Engineer: The target is the fetuin-A-type cystatin domain of pig alpha-2-HS-glycoprotein: KVCPNCPLLAPLNDSRVVHAAESALAAFNAQSNGSYLQLVEISRAQLVPLSASVSVEFAVAVTDCVAKEAYSPTKCNLLVEKQYGFCKGTVTAKVNEEDVAVTCTVFQTQPV

The starting antibody Fv, numbered sequentially along each chain, is: VH: QITLKESGPTLVKPTQTLTLTCTVSGFSLTSYNVHWIRQPPGKALEWLGVIYNTGGMYYNAAFMSRLTITKDNSKNQVVLTMNNMDPVDTATYYCARLGRYSLKFDYWGQGTLVTVSS VL: DIQMTQSPSSLSASVGDRVTITCKASQDINNNLAWYQQKPGKAPKLLIYDASNRFTGVPDRFSGSGYGTDFTFTISSLQPEDIATYFCQQLNELPLTFGQGTKLEIK

In silico complex, binder last:
């Protein structure tokens, strides 16, 4: 019925989807020179069976931590004036590891 | 000493759910991927799926509608669940470790024969 | 899916003989090929990985070669304890796939 490499919408609470979002965000934070981002919610997920991929779209919030500094993430606070962003990630299964691709954009706040 | 050992029921009735546990020792599930592989009597090995050191999972398309692999890193356990068993699923089930630096299954469990019959 | 075709299906040889088994992949797998020995009622035992590298503790009489689609496994001088089924496995892409095996008997 379904083409083998066609995307399928996935339940947002599926463990593969949650794992993909967490992995994508961790990869972004590990390479970021900016603020450490925290996951807010997953908004869309797709499974692509033959490509062995999970694609996720999710919202993030900016914290007061710098992503590359050594600290405990549980001690990071959200900014007083909340600042949000949006990420797209893809996790692909390979024989010995998972490949993670991610892009995130932080939204500018507008003056009232 | 690195070991893997499969445990669980050896006789399952058709339509029932099979649950097998692979208990590992001598290595960390946070460092190595573990695969499930089965061998029907007298036939070739069939790859079922993998759970990665990161917790991600990927299943053979032939089984993905009824297969779940999970793990508990602190208990050194990897669990295979397969729904809606059929007599054709009779096989010896193995868990095996994939090497970190070269592609090889360097350690296998002893295997457990699961028979599916009325 | 990558199909692994192994030949022969079975063979019988004398102690001291050179034994050759071949494995053919349906598409290029570079050197991502392993060979296993499996005795009745036992789990597979790794012999060769990366097409030609002997695993730790594997006797020198076992060797492998090949690249791409055509692979060869050789036992240079067959010993009585080598009675087993031998099979190849590709590790180039998921799903992982195995050859159907070659049953080796000693006359």
């Amino acid at each position: 019925k379904v083409c083998p490499n066609c995307p399928l919408l996935a339940p947002l609470n599926d463990s593969r989807v949650v794992h993909a979002a967490e992995s994508a965000l961790a990869a972004f934070n590990a390479q970021s020179n900016g603020s450490y981002l925290q996951l807010v919610e997953i908004s869309r997920a797709q499974l692509v069976p033959l490509s062995a991929s999970v694609s996720v779209e999710f919202a993030v919030a900016v914290t007061d931590c710098v992503a590359k500094e050594a600290y405990s993430p549980t001690k990071c606070n959200l900014l007083v004036e909340k600042q949000y962003g949006f990420c797209k990630g893809t996790v692909t299964a390979k024989v010995n590891e998972e490949d993670v691709a991610v892009t995130c954009t932080v939204f500018q706040t507008q003056p009232v | 000493q690195i070991t893997l050992k499969e445990s669980g029921p050896t006789l399952v009735k058709p339509t029932q759910t099979l649950t097998l546990t692979c208990t590992v020792s001598g290595f960390s599930l946070t460092s190595y991927n573990v695969h499930w592989i089965r061998q029907p009597p007298g036939k070739a090995l069939e790859w079922l799926g993998v759970i990665y050191n990161t917790g991600g999972m990927y299943y053979n398309a032939a089984f993905m509608s009824r297969l779940t692999i999970t793990k508990d890193n602190s208990k050194n356990q990897v669990v295979l669940t397969m729904n809606n068993m059929d007599p054709v699923d009779t096989a010896t089930y193995y868990c095996a470790r994939l090497g970190r630096y070269s592609l090889k299954f360097d350690y296998w469990g002893q295997g457990t024969l699961v028979t599916v019959s009325s | 899916d990558i199909q692994m075709t192994q030949s022969p299906s079975s063979l019988s040889a004398s102690v001291g003989d050179r034994v050759t088994i071949t494995c053919k992949a349906s598409q290029d797998i570079n050197n991502n090929l392993a060979w296993y020995q499996q005795k009745p009622g036992k789990a597979p035992k790794l012999l060769i990985y990366d097409a030609s590298n002997r695993f730790t503790g594997v006797p020198d009489r076992f060797s492998g070669s090949g690249y791409g689609t055509d692979f060869t496994f050789t036992i240079s001088s067959l010993q009585p304890e080598d009675i087993a089924t031998y099979f190849c496995q590709q590790l180039n892409e998921l799903p992982l796939t195995f050859g159907q095996g070659t049953k080796l008997e000693i006359k």

Analyst: Every structure and binding outcome here is predicted rather than measured.

Engineer: What do heavy Y52E, heavy G56K and light L94I do to binding?

Analyst: They greatly weaken predicted binding. Heavy Tyr52 lies against target Ala93, Glu97 and Glu98 and hydrogen-bonds to the Lys94 backbone, while light Leu94 covers target Ala93 through Val95. The variant has no reliable placement. A glutamate may be repelled by that acidic pair, but no mutation is isolated.

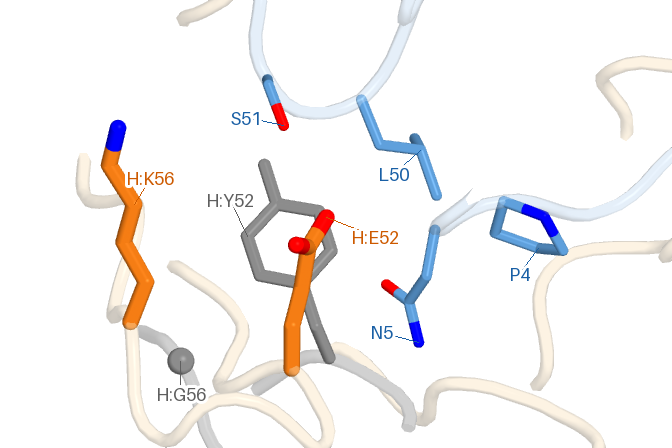
Heavy Y52E and G56K with target Pro4, Asn5, Leu50 and Ser51, the old binder overlaid on the new pose, with old side chains gray, new ones orange and target residues blue. In every panel, a dashed line is a polar contact in that particular model; the text counts only contacts that most of the models share.

Engineer: Is heavy G56S with light N92A and E93S an improvement or a regression?

Analyst: A predicted regression. Heavy Gly56 only grazes target His19 and Glu98, whereas serine hydrogen-bonds to both. However, heavy Thr54 loses its bond to target Glu98, and heavy Met57 shifts from target Arg16 to His19, so the new bonds may displace better contacts. Both light positions still just brush target Val95.

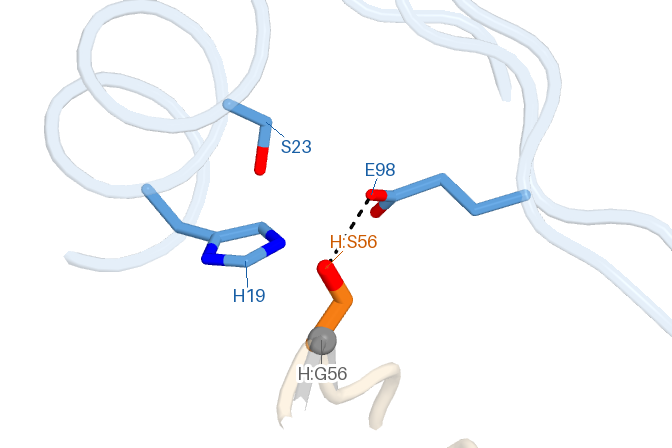
Heavy G56S, overlaid on the new pose, with target His19, Ser23 and Glu98.

Engineer: I'm worried heavy G56H, heavy L103T and light L94M might wreck binding. Should I be?

Analyst: Yes, binding is predicted to worsen sharply. Heavy Leu103 and light Leu94 both rest against target Val95 in the current lead. A smaller, polar threonine could spoil that hydrophobic cover, though the variant's placement is too uncertain to tell.

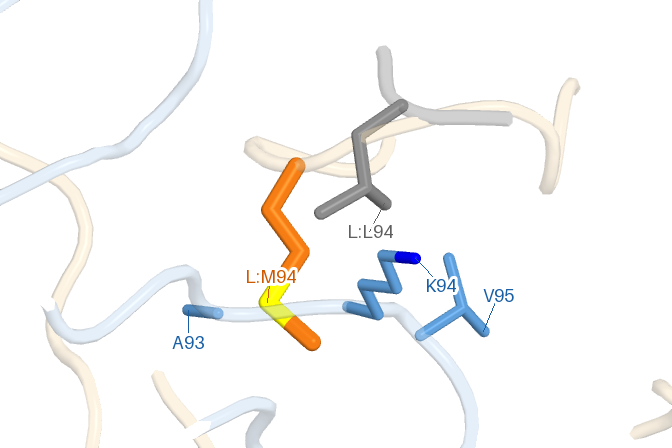
Light L94M with target Ala93, Lys94 and Val95.

Engineer: Does the variant with heavy T54L, heavy Y58L and light E93Y enhance binding?

Analyst: No, it reduces predicted binding. Heavy Leu54 lacks the hydroxyl that threonine offers target Glu98. Heavy Leu58 keeps tyrosine's contacts with target Ala52 and Ala93, and light Tyr93 stays marginal. Heavy Leu98 also loses target Val95, so either lost contact could contribute.

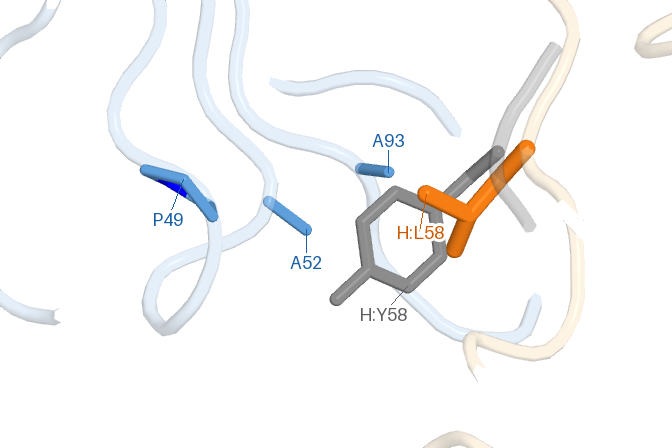
Heavy Y58L with target Pro49, Ala52 and Ala93.

Engineer: Weaker or stronger with heavy G56H, heavy Y58N and light L94Y?

Analyst: Much weaker in the prediction, with no dependable docking. Heavy Tyr58 and light Leu94 both normally meet target Ala93. Asparagine offers less nonpolar surface there, and tyrosine may be too bulky for the leucine's place.

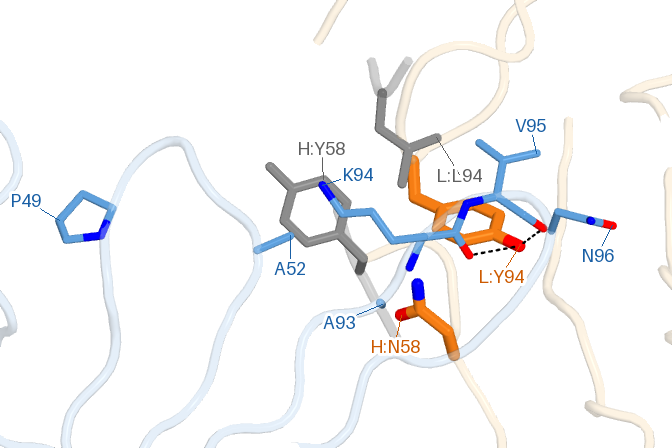
Light L94Y and heavy Y58N with target Ala52, Ala93 and Val95.

Engineer: What happens to binding with heavy Y52N, G55E and Y58E?

Analyst: Computed binding falls steeply, and the binder's position becomes uncertain. The aromatic rings against target Ala93 are gone, and the loop gains negative charge near target Glu97 and Glu98. Lost packing and repulsion are both plausible causes.

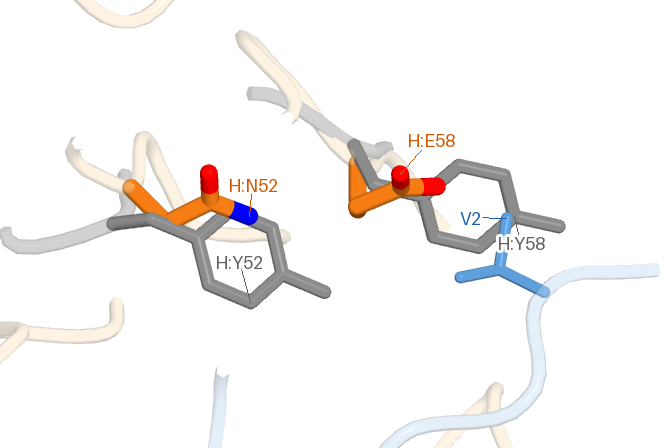
Heavy Y52N and Y58E, overlaid on the new pose, with target Val2.

Engineer: Are heavy Y52I, heavy G56R and light L94Y a step forward or back?

Analyst: A large predicted step back, leaving no trustworthy complex. Isoleucine cannot reproduce heavy Tyr52's flat ring or its bond to the target backbone. Arginine might seem suited to target Glu98, but it does not rescue this combination.

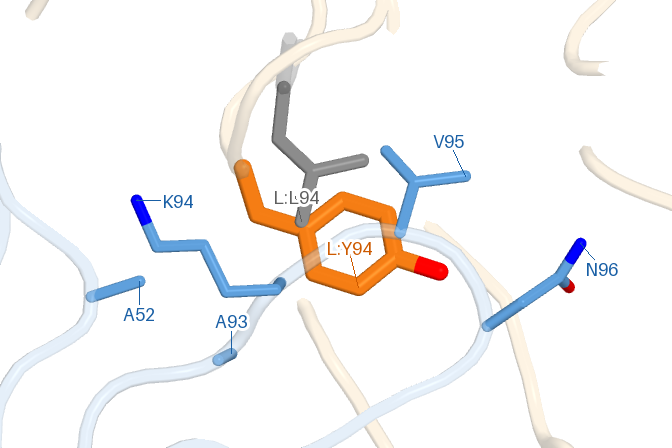
Light L94Y with target Ala93, Lys94 and Val95.

Engineer: Should I worry about heavy N53H with light N92A and E93S?

Analyst: No, predicted binding improves slightly, and this becomes the current lead. Heavy position 53 has no stable target contact before or after, and both light positions still skim target Val95. The contacts don't explain the gain. The same light mutations accompany heavy G56S earlier, which casts suspicion on that serine.

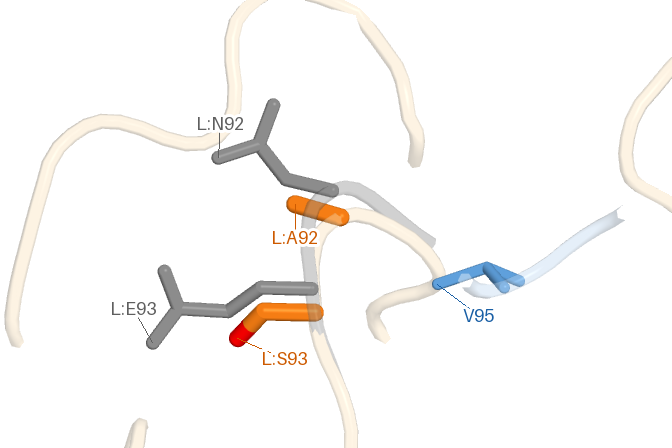
Light N92A and E93S with target Val95.

Engineer: Do heavy T54H, heavy M57W and light L94I enhance binding?

Analyst: No, modelled binding drops greatly, with no settled pose. Larger rings replace heavy Thr54, which bonds to target Glu98, and heavy Met57, which leans on target Arg16. Isoleucine also branches closer to the backbone than light Leu94 does, and may fit target Val95 less well.

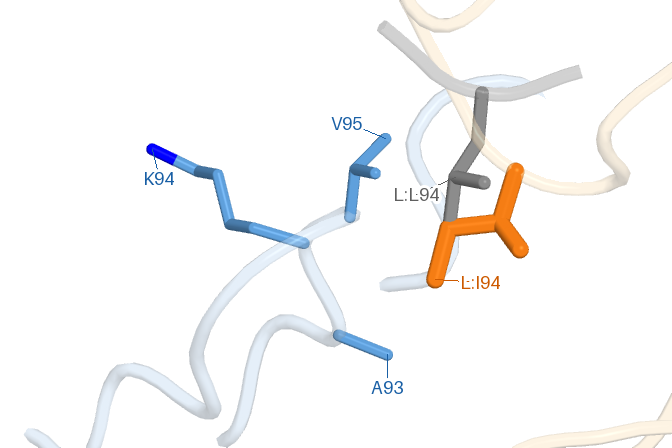
Light L94I with target Ala93, Lys94 and Val95.

Engineer: Is the binder weaker or stronger with heavy T54Y, G55H and G56N?

Analyst: It is predicted to be far weaker, and cannot be placed reliably. In the current lead, this compact turn bonds to target Glu98 through heavy Thr54 and to target His19 through the heavy Gly56 backbone. Glycine permits bends that other residues resist, so these replacements may distort the turn.

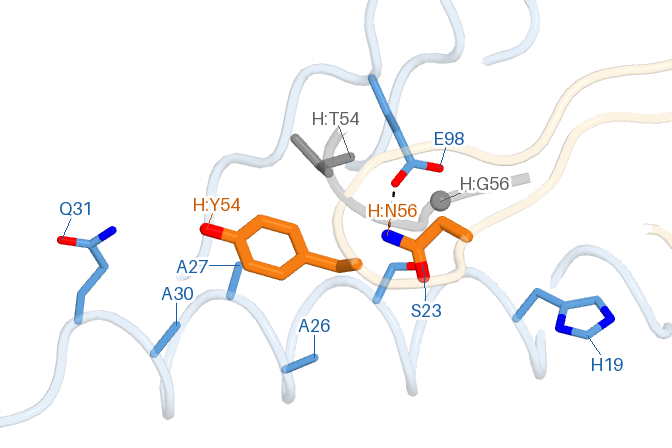
Heavy G56N and T54Y, overlaid on the new pose, with target His19, Ser23 and Glu98.

Engineer: What does heavy G55T with light L94M and L96V do?

Analyst: It severely weakens predicted binding. Light Met94 keeps target Lys94 and Val95 but loses Ala93, while light Val96 still reaches target Val95. Heavy position 55 loses its faint touch on target His19, and the turn's bonds to target Glu98 and His19 disappear. New contacts from heavy Tyr59 and Met64 to the target helix apparently cannot compensate.

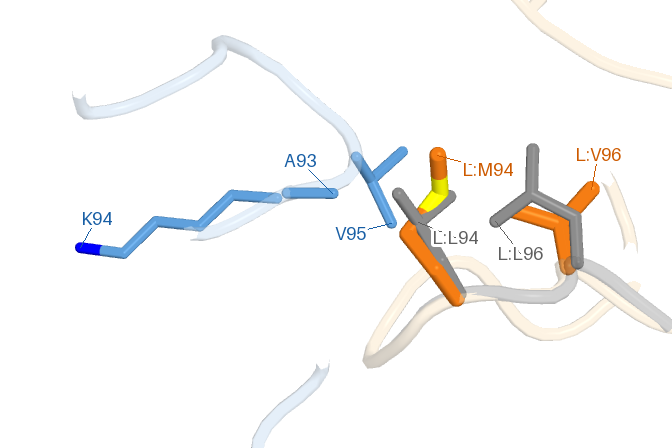
Light L94M and L96V, overlaid on the new pose, with target Ala93, Lys94 and Val95.

Engineer: Improvement or regression with heavy N33L, heavy L98T and light S93Y?

Analyst: A major computed regression, without a credible docking. Leucine cannot make heavy Asn33's hydrogen bond to the target Asn96 backbone. Threonine probably also covers target Val95 and Asn96 less well than heavy Leu98 does.

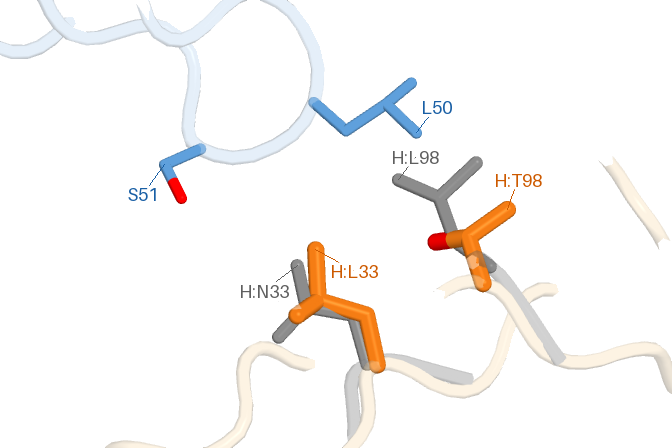
Heavy N33L and L98T, overlaid on the new pose, with target Leu50 and Ser51.

Engineer: Could heavy Y52F, H53Y and M57E wreck binding?

Analyst: No, they are expected to enhance it, and this becomes the current lead. Heavy Phe52 gives up the bond to target Lys94 but adds Ala93 and Asn96 to its packing against Glu97 and Glu98. Heavy Tyr53 hydrogen-bonds to target Glu97, where histidine has no lasting contact. Heavy Glu57 bonds to target Ser15 and stays against Arg16, whose positive charge should suit it. Heavy Tyr58 and Asn33 also gain bonds to target Glu98 and Asn96, respectively. No single mutation can take the credit.

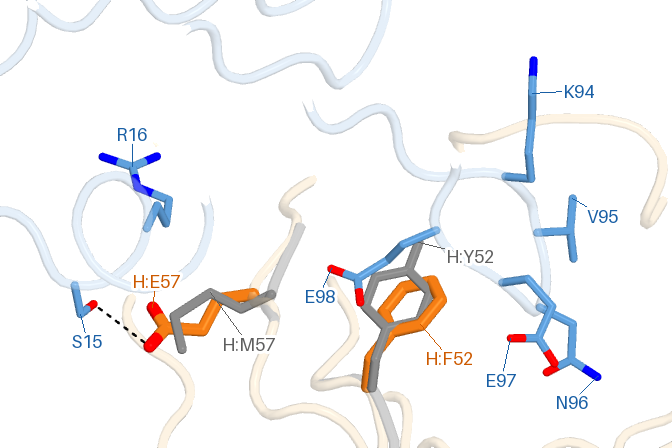
Heavy Y52F and M57E with target Ser15, Arg16 and Lys94 through Glu98.

Engineer: Do heavy G99A, heavy Y101K and light S93K enhance binding?

Analyst: Yes, slightly, in the prediction, making this the current lead. The contacts don't show why. Target Asn96 loses its bonds to heavy Asn33 and the heavy Gly99 backbone, along with a glancing contact from heavy Tyr101. Light Lys93 remains at the fringe of target Val95.

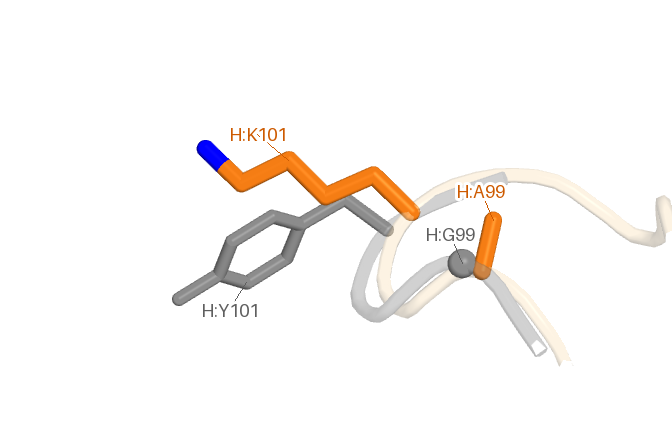
Heavy G99A and Y101K, with no target residue close enough to draw.

Engineer: Weaker or stronger with heavy F52Y, E57T and S102R?

Analyst: Weaker, as modelled. Heavy Tyr52 regains its bond to the target Lys94 backbone but leaves Asn96. Heavy Thr57 loses target Ser15 and hardly reaches Arg16, while heavy position 102 stays out of steady contact. Heavy Tyr58 also releases target Glu98, and heavy Tyr59 releases target Arg16.

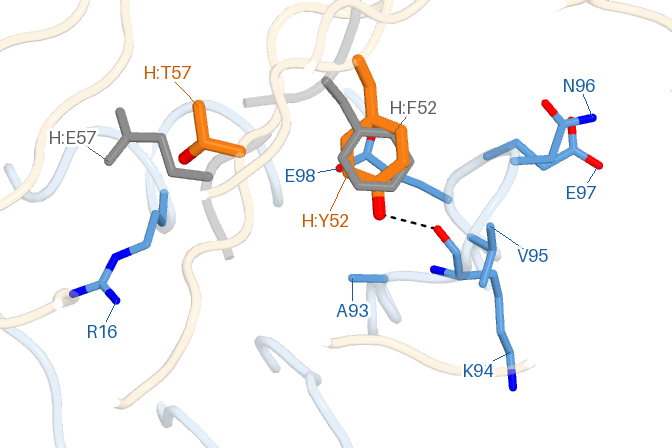
Heavy F52Y and E57T with target Arg16 and Ala93 through Glu98.

Engineer: What does heavy F52Y with light N53T and A92N do to binding?

Analyst: It slightly weakens predicted binding. Heavy Tyr52 again trades packing against target Asn96 for the backbone bond. Neither mutated light position changes its contacts, but light Leu94 loses target Ala93 and Val95 while gaining Ala52. Both returns to tyrosine fare worse, suggesting a preference for phenylalanine, though neither isolates it.

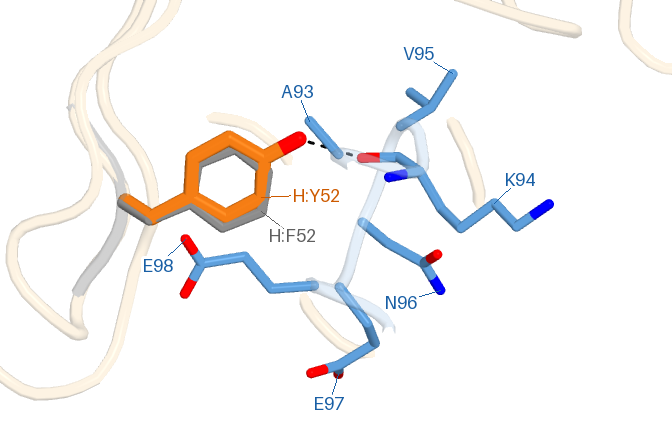
Heavy F52Y with target Ala93 through Glu98.

Engineer: Which design is best overall?

Analyst: The one carrying heavy Y52F, N53Y, M57E, G99A and Y101K with light N92A and E93K. It has a confidently modelled interface and is predicted to bind far better than the start: VH: QITLKESGPTLVKPTQTLTLTCTVSGFSLTSYNVHWIRQPPGKALEWLGVIFYTGGEYYNAAFMSRLTITKDNSKNQVVLTMNNMDPVDTATYYCARLARKSLKFDYWGQGTLVTVSS VL: DIQMTQSPSSLSASVGDRVTITCKASQDINNNLAWYQQKPGKAPKLLIYDASNRFTGVPDRFSGSGYGTDFTFTISSLQPEDIATYFCQQLAKLPLTFGQGTKLEIK

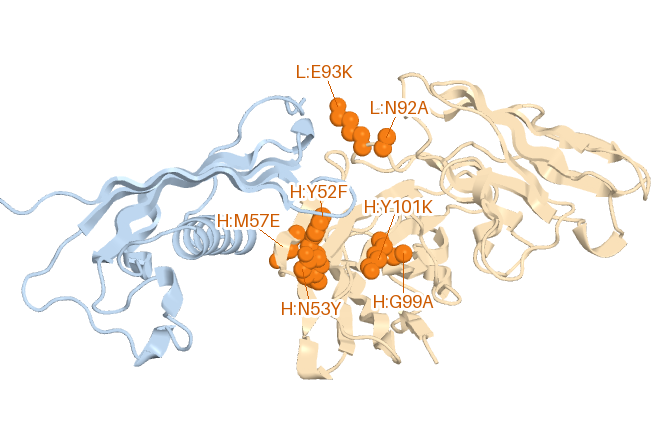
The final complex, with the target pale blue, the binder pale orange and side chains that differ from the start as orange spheres.

Engineer: What does this target want from a binder?

Analyst: The predictions favor hydrophobic cover around target Val95, supplied by heavy Leu98 and Leu103 and light Leu94 and Leu96. They favor aromatic rings, heavy Phe52 and Tyr58, against target Ala93 and Glu98, with the hydroxyls of heavy Thr54 and Tyr58 bonding to that glutamate. At the target helix, they favor acidic heavy Glu57 beside target Ser15 and Arg16, and heavy Gly56 offering its backbone to target His19.

They argue against enlarging heavy Gly55 or Gly56, replacing heavy Thr54, removing those rings or reshaping the leucines, especially light Leu94. Every variant doing so fares worse, although each carries other mutations too.